# Editing a minibinder against a PRD domain-containing protein

The target is a PRD domain-containing protein from Proteus mirabilis.

Target sequence: MTHFIQSITNIVKYYLNIEYDIGSLNYRRFVTHLRYFSIRLFSQPENDHEPLENELLDIIKDKYHQPYMCCLKISKFIKDKYNCTLDDNEILYLIIHIAKIAEDNKKMNK

Starting binder sequence: SEEDYIELERLRESLYAQILRLYARELREGSGEEIDDVYEMMAWVARIADEYLERVRREIDRRARQ

Predicted starting complex, target first:
């Protein structure tokens, strides 16, 4: 679990070239989300993903393209290391968290 | 055209339905997170959806003036 969370936070840090503010609310929310994300991922429910179109995800992907590309790296890491595939809702939630951290980093530095 | 405004309303309903499903899923399955944190994230997503819908409405309005 700790290695899993650290691997993902490193992917985000180096792909987006950011520094975390570990005292910030959005960082705490991101790490907390990653803990529960790992529990869900390794407890894998039998349910199929909601396969239908996701207009919300398309809008989010376009608005936050770099956070979305970062999530593709995270998805590849998870697939390569654990042979797990993320559903669209998990990807959407990751984009949101990463986008908020990226915006915090912009305000903090340039 | 009236068809453009009807399709805009369909898109609005679809986006809010998707937001509500995401919110309900997170409350049910991700409940270790604080409810206020989940609510704030959903409010942020709703704002992004509203901004997109407003852009679409403005484009429809612009075309109607021509």
């Amino acid at each position: 679990m700790t290695h899993f969370i650290q691997s993902i936070t490193n992917i985000v840090k180096y792909y987006l070239n950011i520094e975390y503010d570990i005292g910030s609310l959005n960082y705490r929310r991101f790490v907390t989300h990653l803990r529960y994300f790992s529990i869900r991922l390794f407890s894998q429910p039998e349910n199929d993903h909601e396969p239908l179109e996701n207009e919300l995800l398309d809008i989010i992907k376009d608005k936050y393209h770099q956070p979305y590309m970062c999530c593709l790296k995270i998805s590849k890491f998870i697939k390569d290391k654990y042979n797990c595939t993320l559903d669209d809702n998990e990807i959407l939630y990751l984009i949101i968290h990463i986008a908020k951290i990226a915006e915090d980093n912009k305000k903090m530095n340039k | 055209s009236e068809e453009d405004y009807i399709e805009l309303e369909r898109l609005r309903e679809s986006l809010y339905a998707q937001i509500l499903r995401l919110y309900a899923r997170e409350l049910r399955e991700g409940s270790g997170e604080e409810i206020d944190d989940v609510y704030e994230m959903m409010a942020w997503v709703a704002r992004i959806a509203d901004e997109y819908l407003e852009r679409v409405r403005r484009e429809i309005d612009r075309r109607a003036r021509q």

All structures and effects on binding described here are computed predictions, presumably reasonable guesses but not measurements.

Round 1. Consider Ile48Tyr, which replaces a second-helix binder residue lying against target Ile60, Lys63 and Tyr64. Relative to the starting design, predicted affinity is sharply lowered. The binder cannot be placed reliably, so its new contacts are unknown, but tyrosine may be too bulky for this site.

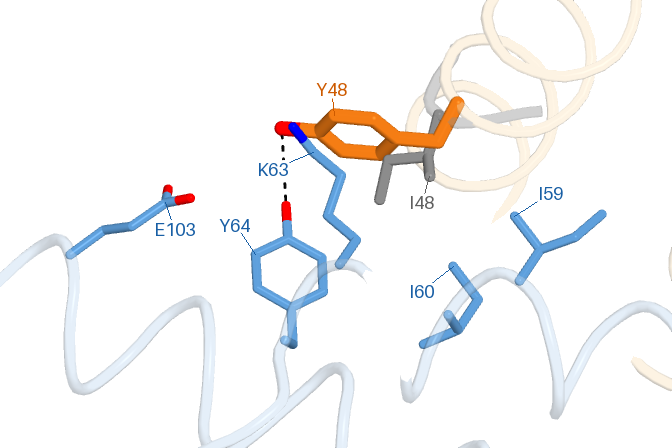
Ile48Tyr near target Ile60, Lys63 and Tyr64, with the old side chain gray, the new one orange and target residues blue. In every panel, a dashed line is a polar contact in that particular model; the text follows the consensus of the predictions, so the two can differ.

Round 2. Binder Glu40 forms a salt bridge with target Arg29. With Glu40Ile, predicted binding holds about steady, and the edit is not kept. Isoleucine rests against Arg29 without pairing charges, which suggests that the salt bridge is replaceable.

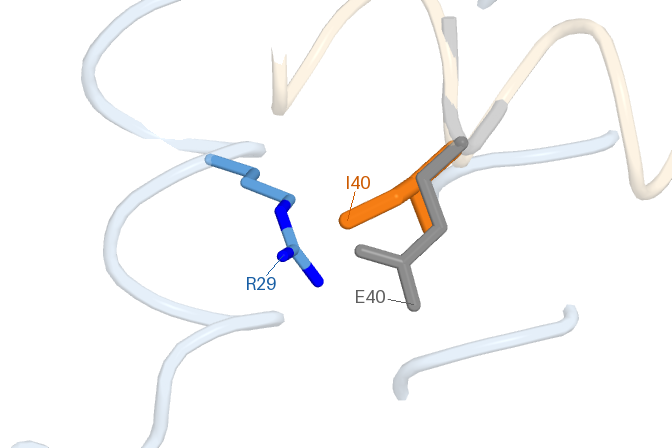
Glu40Ile beside target Arg29.

Round 3. Ile35, in the binder's second helix, has no lasting contact with the target. As a result of Ile35Leu, predicted affinity is gained, and this design becomes the running best. Leu35 makes no lasting contact either, but target Tyr93 gains a backbone hydrogen bond with binder Leu22 and a contact with binder Tyr23. The benefit is probably indirect, perhaps through how the helices settle together.

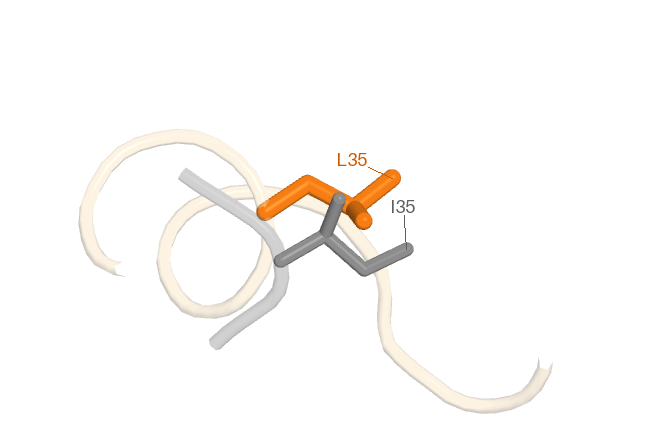
Ile35Leu, with no target residue near enough to be drawn.

Round 4. Arg21Leu, Tyr23Met, Glu40Asp and Tyr52Thr replace residues touching target Glu50, Tyr93, Arg29 and Ile59, respectively. Their predicted effect on binding is strongly detrimental. No dependable arrangement of the complex emerges. Losing two aromatic side chains may matter, but no single edit can be blamed.

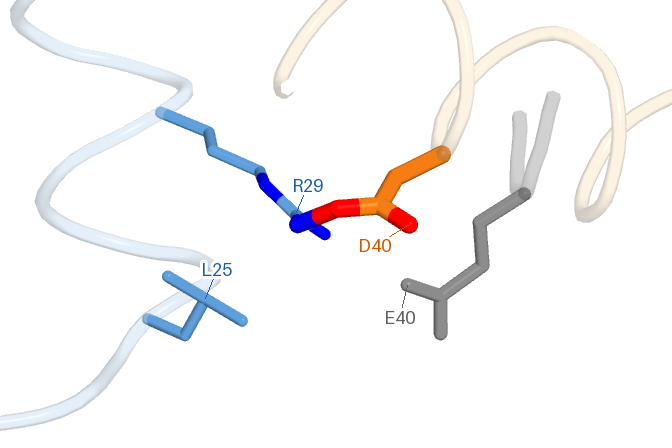
Glu40Asp near target Leu25 and Arg29.

Round 5. Ile48Tyr returns, now in the Leu35 binder, where Ile48 still meets target Ile60, Lys63 and Tyr64. Per the model, binding moves far downward from the running best. Tyr48 hydrogen-bonds to the backbone of target Ile59 but leaves Tyr64, and the recently gained contacts with target Tyr93 disappear. The larger ring probably disturbs the fit well beyond its own site.

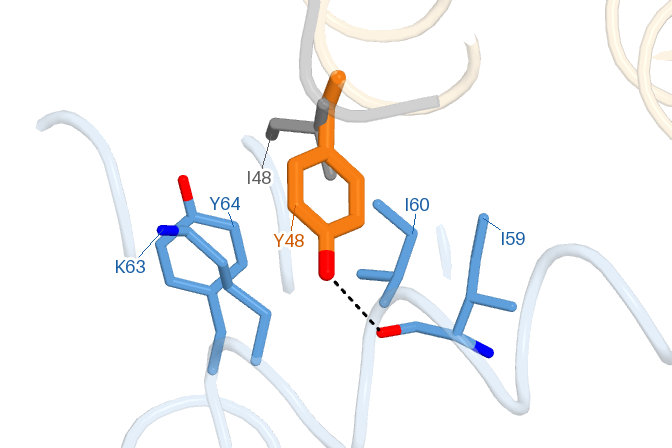
Ile48Tyr among target Ile59, Ile60, Lys63 and Tyr64.

Round 6. Leu11His, Ile19Val and Arg21Met alter residues touching target Glu55, Leu56 and Glu50, respectively, while Trp44Asn replaces a ring spanning target Tyr64, Ile96, Ala99 and Lys100. The result is likely a much poorer binder than the running best, as modelled. The binder shifts, and although His11 hydrogen-bonds to target Glu55, Asn44 reaches only target Ile96. Losing tryptophan's broad nonpolar surface is a plausible cause, though it is not tested alone.

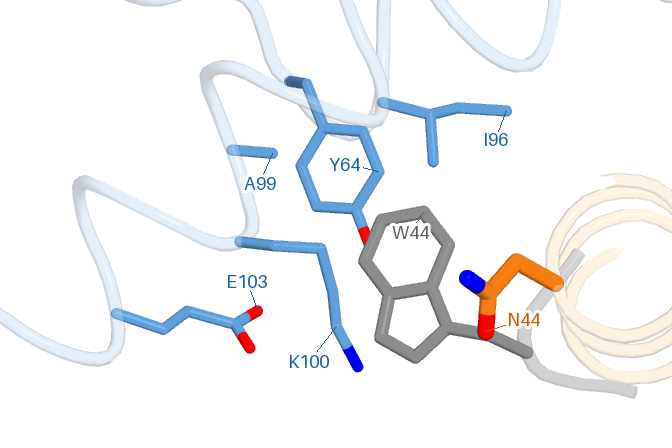
Trp44Asn near target Tyr64, Ile96, Ala99 and Lys100.

Round 7. Consider Glu34Leu, at a binder position that only grazes target Tyr36. Relative to the running best, predicted affinity is greatly lowered. The binder changes position, Leu34 brushes target Thr32, and binder Tyr23 leaves target Tyr93. This edge may prefer a polar residue, though such faint contacts hardly explain so large a loss.

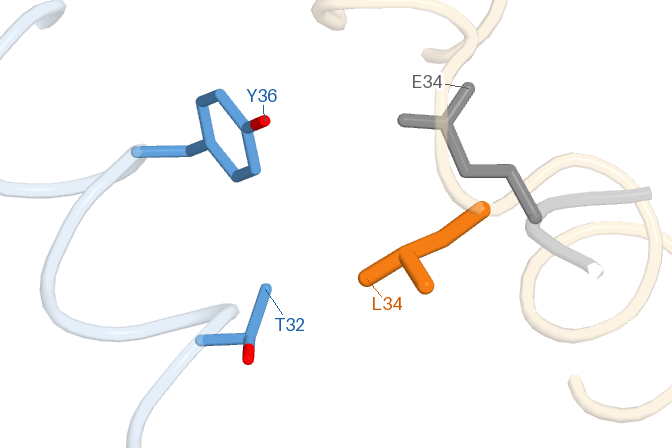
Glu34Leu near target Thr32 and Tyr36.

Round 8. Gln18, in the binder's first helix, hydrogen-bonds to target Glu55 and the backbone of target Leu56. With Gln18Glu, predicted binding weakens. Glu18 still leans on Leu56 but loses both bonds, probably because a carboxylate cannot donate hydrogen bonds and is repelled by this acidic stretch of the target.

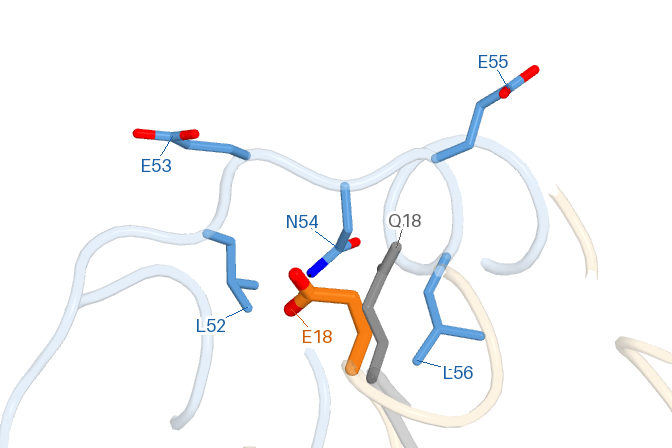
Gln18Glu beside target Glu53, Asn54, Glu55 and Leu56.

Round 9. Binder Glu40 lies against target Arg29 and pairs with its charge. As a result of Glu40Gln, predicted affinity is gained, and the edit joins Leu35 in the running best. Gln40 scarcely reaches Arg29, while binder Tyr23 and Ser14 gain hydrogen bonds to target His97 and Glu55, respectively. These distant gains may outweigh the salt bridge and the other contacts lost.

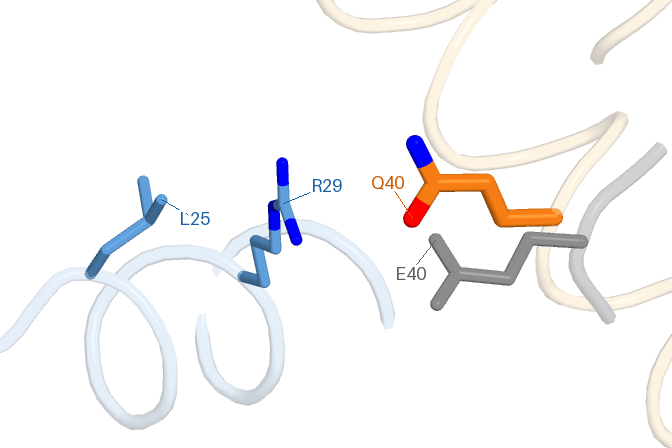
Glu40Gln near target Leu25 and Arg29.

Round 10. Gly30Ala adds a methyl group to a binder loop residue that skims target Tyr36. Its predicted effect on binding is strongly detrimental. Ala30 has no persistent target contact, binder Tyr23 loses target His97, and binder Asp37 loses its salt bridge to target Arg29. In this sequence, the loop may rely on glycine's flexibility.

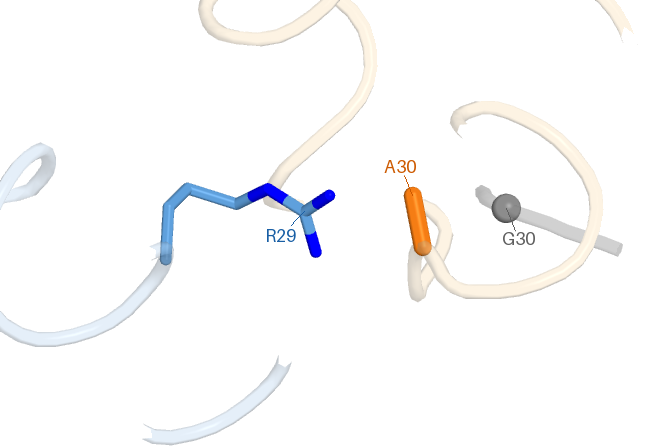
Gly30Ala near target Arg29, with the old binder laid onto the new pose.

Round 11. Met41Val shortens a second-helix side chain that reaches target His97 and Lys100. Per the model, binding moves downward from the running best. Val41 contacts target Tyr93 and Ile96 instead, the binder shifts, and its Tyr23 parts from target His97. The short, branched valine probably lacks the reach this site needs.

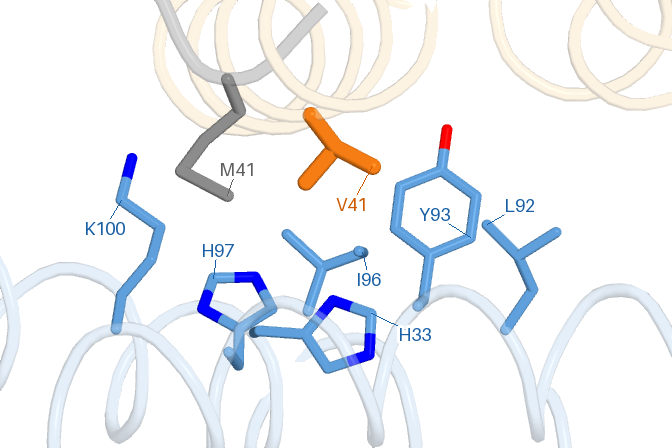
Met41Val among target Tyr93, Ile96, His97 and Lys100.

Round 12. Glu26Ile, Glu34Asp, Glu51Gln and Tyr52Val come together. Beforehand, binder Glu26 and Glu34 hydrogen-bond to target Tyr93 and Tyr36, respectively, Glu51 grazes target Lys63, and Tyr52 rests on target Ile59. The prediction is a much poorer binder than the running best. In a shifted complex, Ile26 and Val52 still touch target Tyr93 and Ile59, but Asp34 and Gln51 hold no contact. The lost hydrogen bonds may contribute, though this round cannot separate the edits.

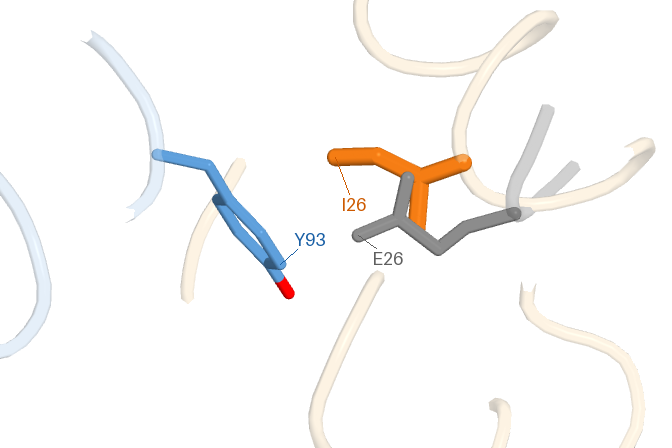
Glu26Ile near target Tyr93, with the old binder laid onto the new pose.

Round 13. Consider Arg25Tyr, Gly30Ala, Gln40Glu and Glu59Arg. Binder Arg25 touches target Ile39, Gly30 and Gln40 brush target Tyr36 and Arg29, and binder Glu59 has no stable partner on the target. Predicted affinity is raised, and all four edits enter the running best. Tyr25 lies across target Tyr36, Ile39 and Arg40, and binder Glu40 regains its salt bridge, while Ala30 and Arg59 add no contacts. The ring's wider coverage is a plausible but untested explanation. Ala30 and Glu40 each fare worse than the alternative in earlier rounds, so context seems to matter.

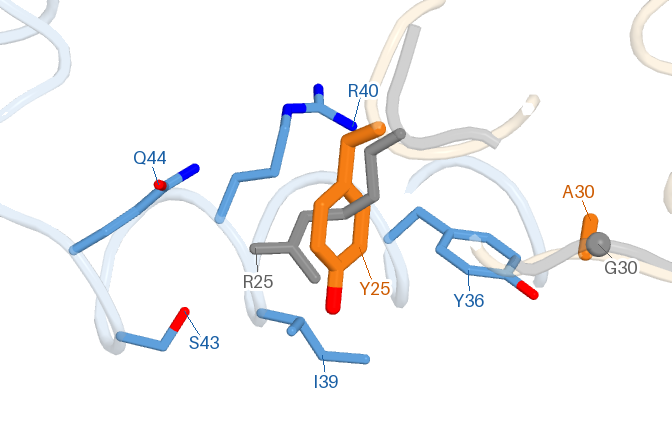
Arg25Tyr and Gly30Ala near target Tyr36, Ile39 and Arg40.

Round 14. Binder Glu26 now hydrogen-bonds to target His33 and Tyr93, touches target Tyr36 and forms a salt bridge with target Arg40. With Glu26Ser, predicted binding weakens greatly. Ser26 keeps only a contact with Tyr93, and binder Tyr23 loses target Tyr93 and His97. Short and uncharged, serine probably cannot sustain this polar network.

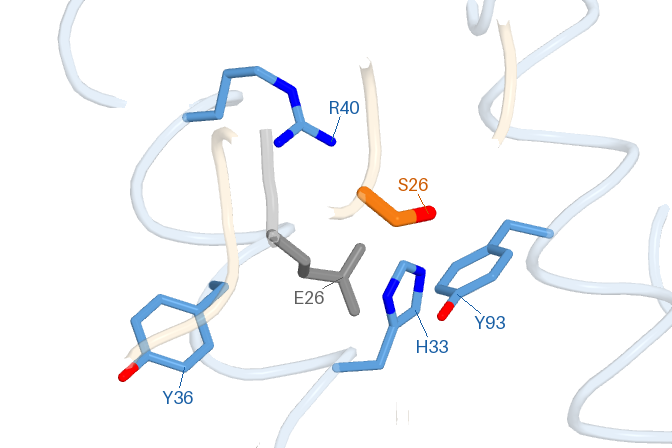
Glu26Ser among target His33, Tyr36, Arg40 and Tyr93.

Round 15. Leu15Lys and Gln18Tyr alter residues that engage target Glu55 and Leu56, Asp37Asn alters a partner of target Arg29 and His33, and Val45Glu replaces a residue against target Leu56 and Ile96. As a result, much predicted affinity is lost. The binder moves, leaving Lys15 scarcely in reach of target Leu56, Tyr18 against target Asn89, Asn37 without a salt bridge and Glu45 touching only target Ile96. Placing charges on a nonpolar patch is probably costly, though each edit's share is unknown.

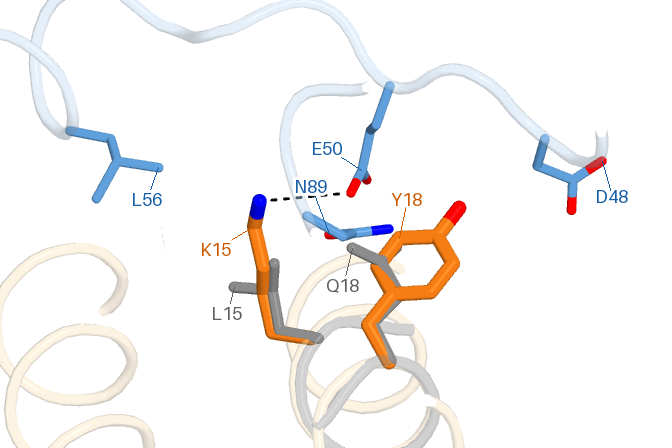
Gln18Tyr and Leu15Lys near target Leu56 and Asn89, with the old binder laid onto the new pose.

Round 16. Gln18Lys replaces a residue that touches target Asn54 and hydrogen-bonds to target Glu55 and Leu56. Its predicted effect on binding is about neutral, and the running best keeps Gln18. Lys18 lies along target Leu56 and Leu92 and hydrogen-bonds to target Asn89, apparently an even trade. Unlike glutamate, lysine can donate hydrogen bonds and suits the acidic surroundings.

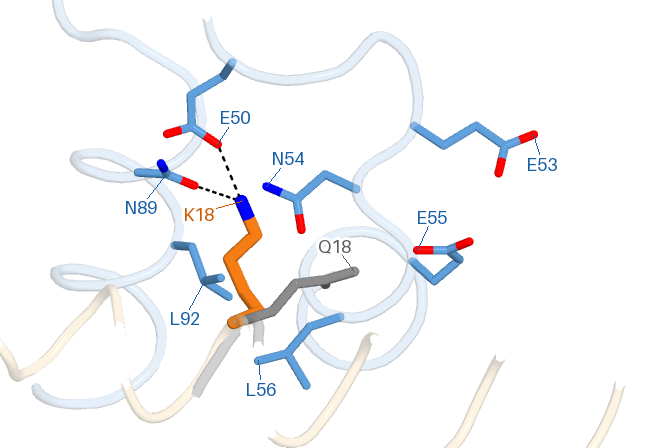
Gln18Lys near target Glu55, Leu56, Asn89 and Leu92.

Round 17. Glu26Ile, this time alone, replaces the glutamate linking target His33, Tyr36, Arg40 and Tyr93. Per the model, binding moves far downward from the running best. Ile26 retains only Tyr93, from which binder Leu22 and Tyr23 both withdraw. Since serine also does poorly, glutamate's charge and reach together seem to be what counts.

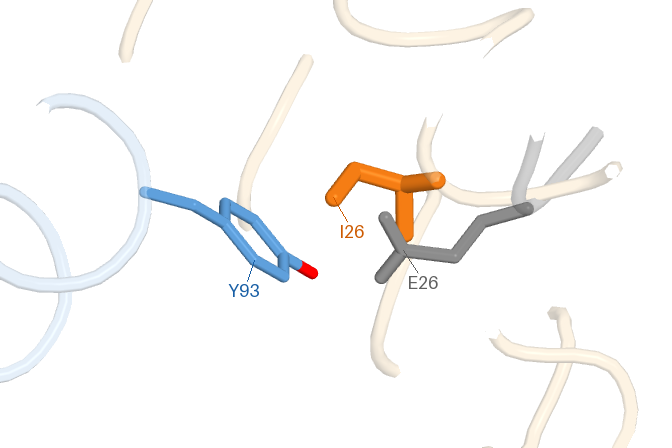
Glu26Ile beside target Tyr93, with the old binder laid onto the new pose.

Round 18. Glu51Asp shortens a binder side chain that only just meets target Lys63. The result is predicted to be on par with the running best and is not kept. Asp51 has no lasting target contact, suggesting that this position contributes little. Binder Gln18 also loses its hydrogen bonds to target Glu55 and Leu56, at no evident cost.

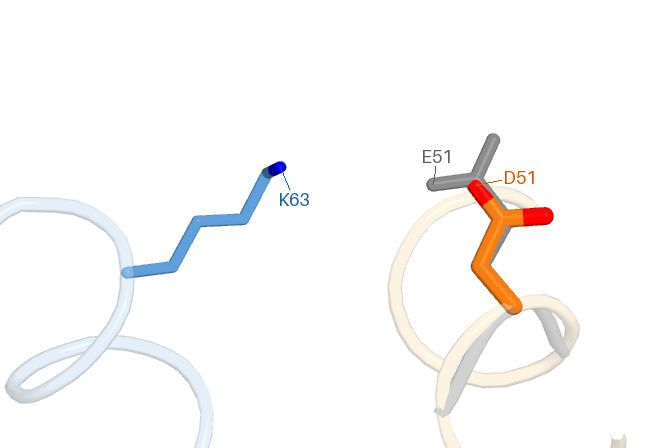
Glu51Asp near target Lys63.

The overall best is the design from round 13, predicted to bind far better than the start and with a confidently modelled interface. It carries Arg25Tyr, Gly30Ala, Ile35Leu and Glu59Arg, with position 40 back at its original glutamate.

Final binder sequence: SEEDYIELERLRESLYAQILRLYAYELREASGEELDDVYEMMAWVARIADEYLERVRRRIDRRARQ

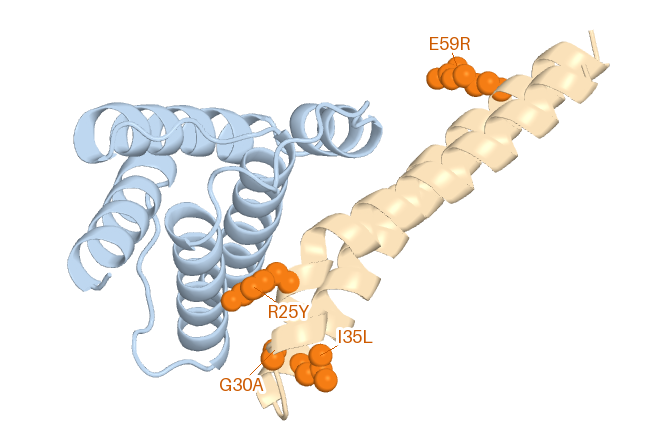
The whole final complex, with the target pale blue, the binder pale orange and side chains that differ from the start as orange spheres.

The predictions favor a binder with a nonpolar center, in which Leu15, Trp44, Val45, Ile48 and Tyr52 cover target Leu56, Ile59, Ile60, Tyr64 and Ile96, while binder Leu22 and Tyr23 meet target Tyr93. Single edits support a compact aliphatic residue at binder position 48 and a long, flexible one at 41, reaching target His97 and Lys100. The case for the others rests on contacts and combined edits.

Around that center, the predictions favor glutamate at binder position 26, facing target His33, Arg40 and Tyr93, and a hydrogen-bond donor such as glutamine or lysine at 18. They prefer glutamate to leucine at 34 and leucine to isoleucine at 35. An aromatic residue at 25 may help, while the salt bridge from 40 appears optional. They disfavor tyrosine at 48, valine at 41, an acid at 18 and loss of the carboxylate at 26, and less certainly a small residue at 44 or charges at 15 and 45. Even positions with little target contact, such as 30 in the binder's loop, can change predicted binding greatly.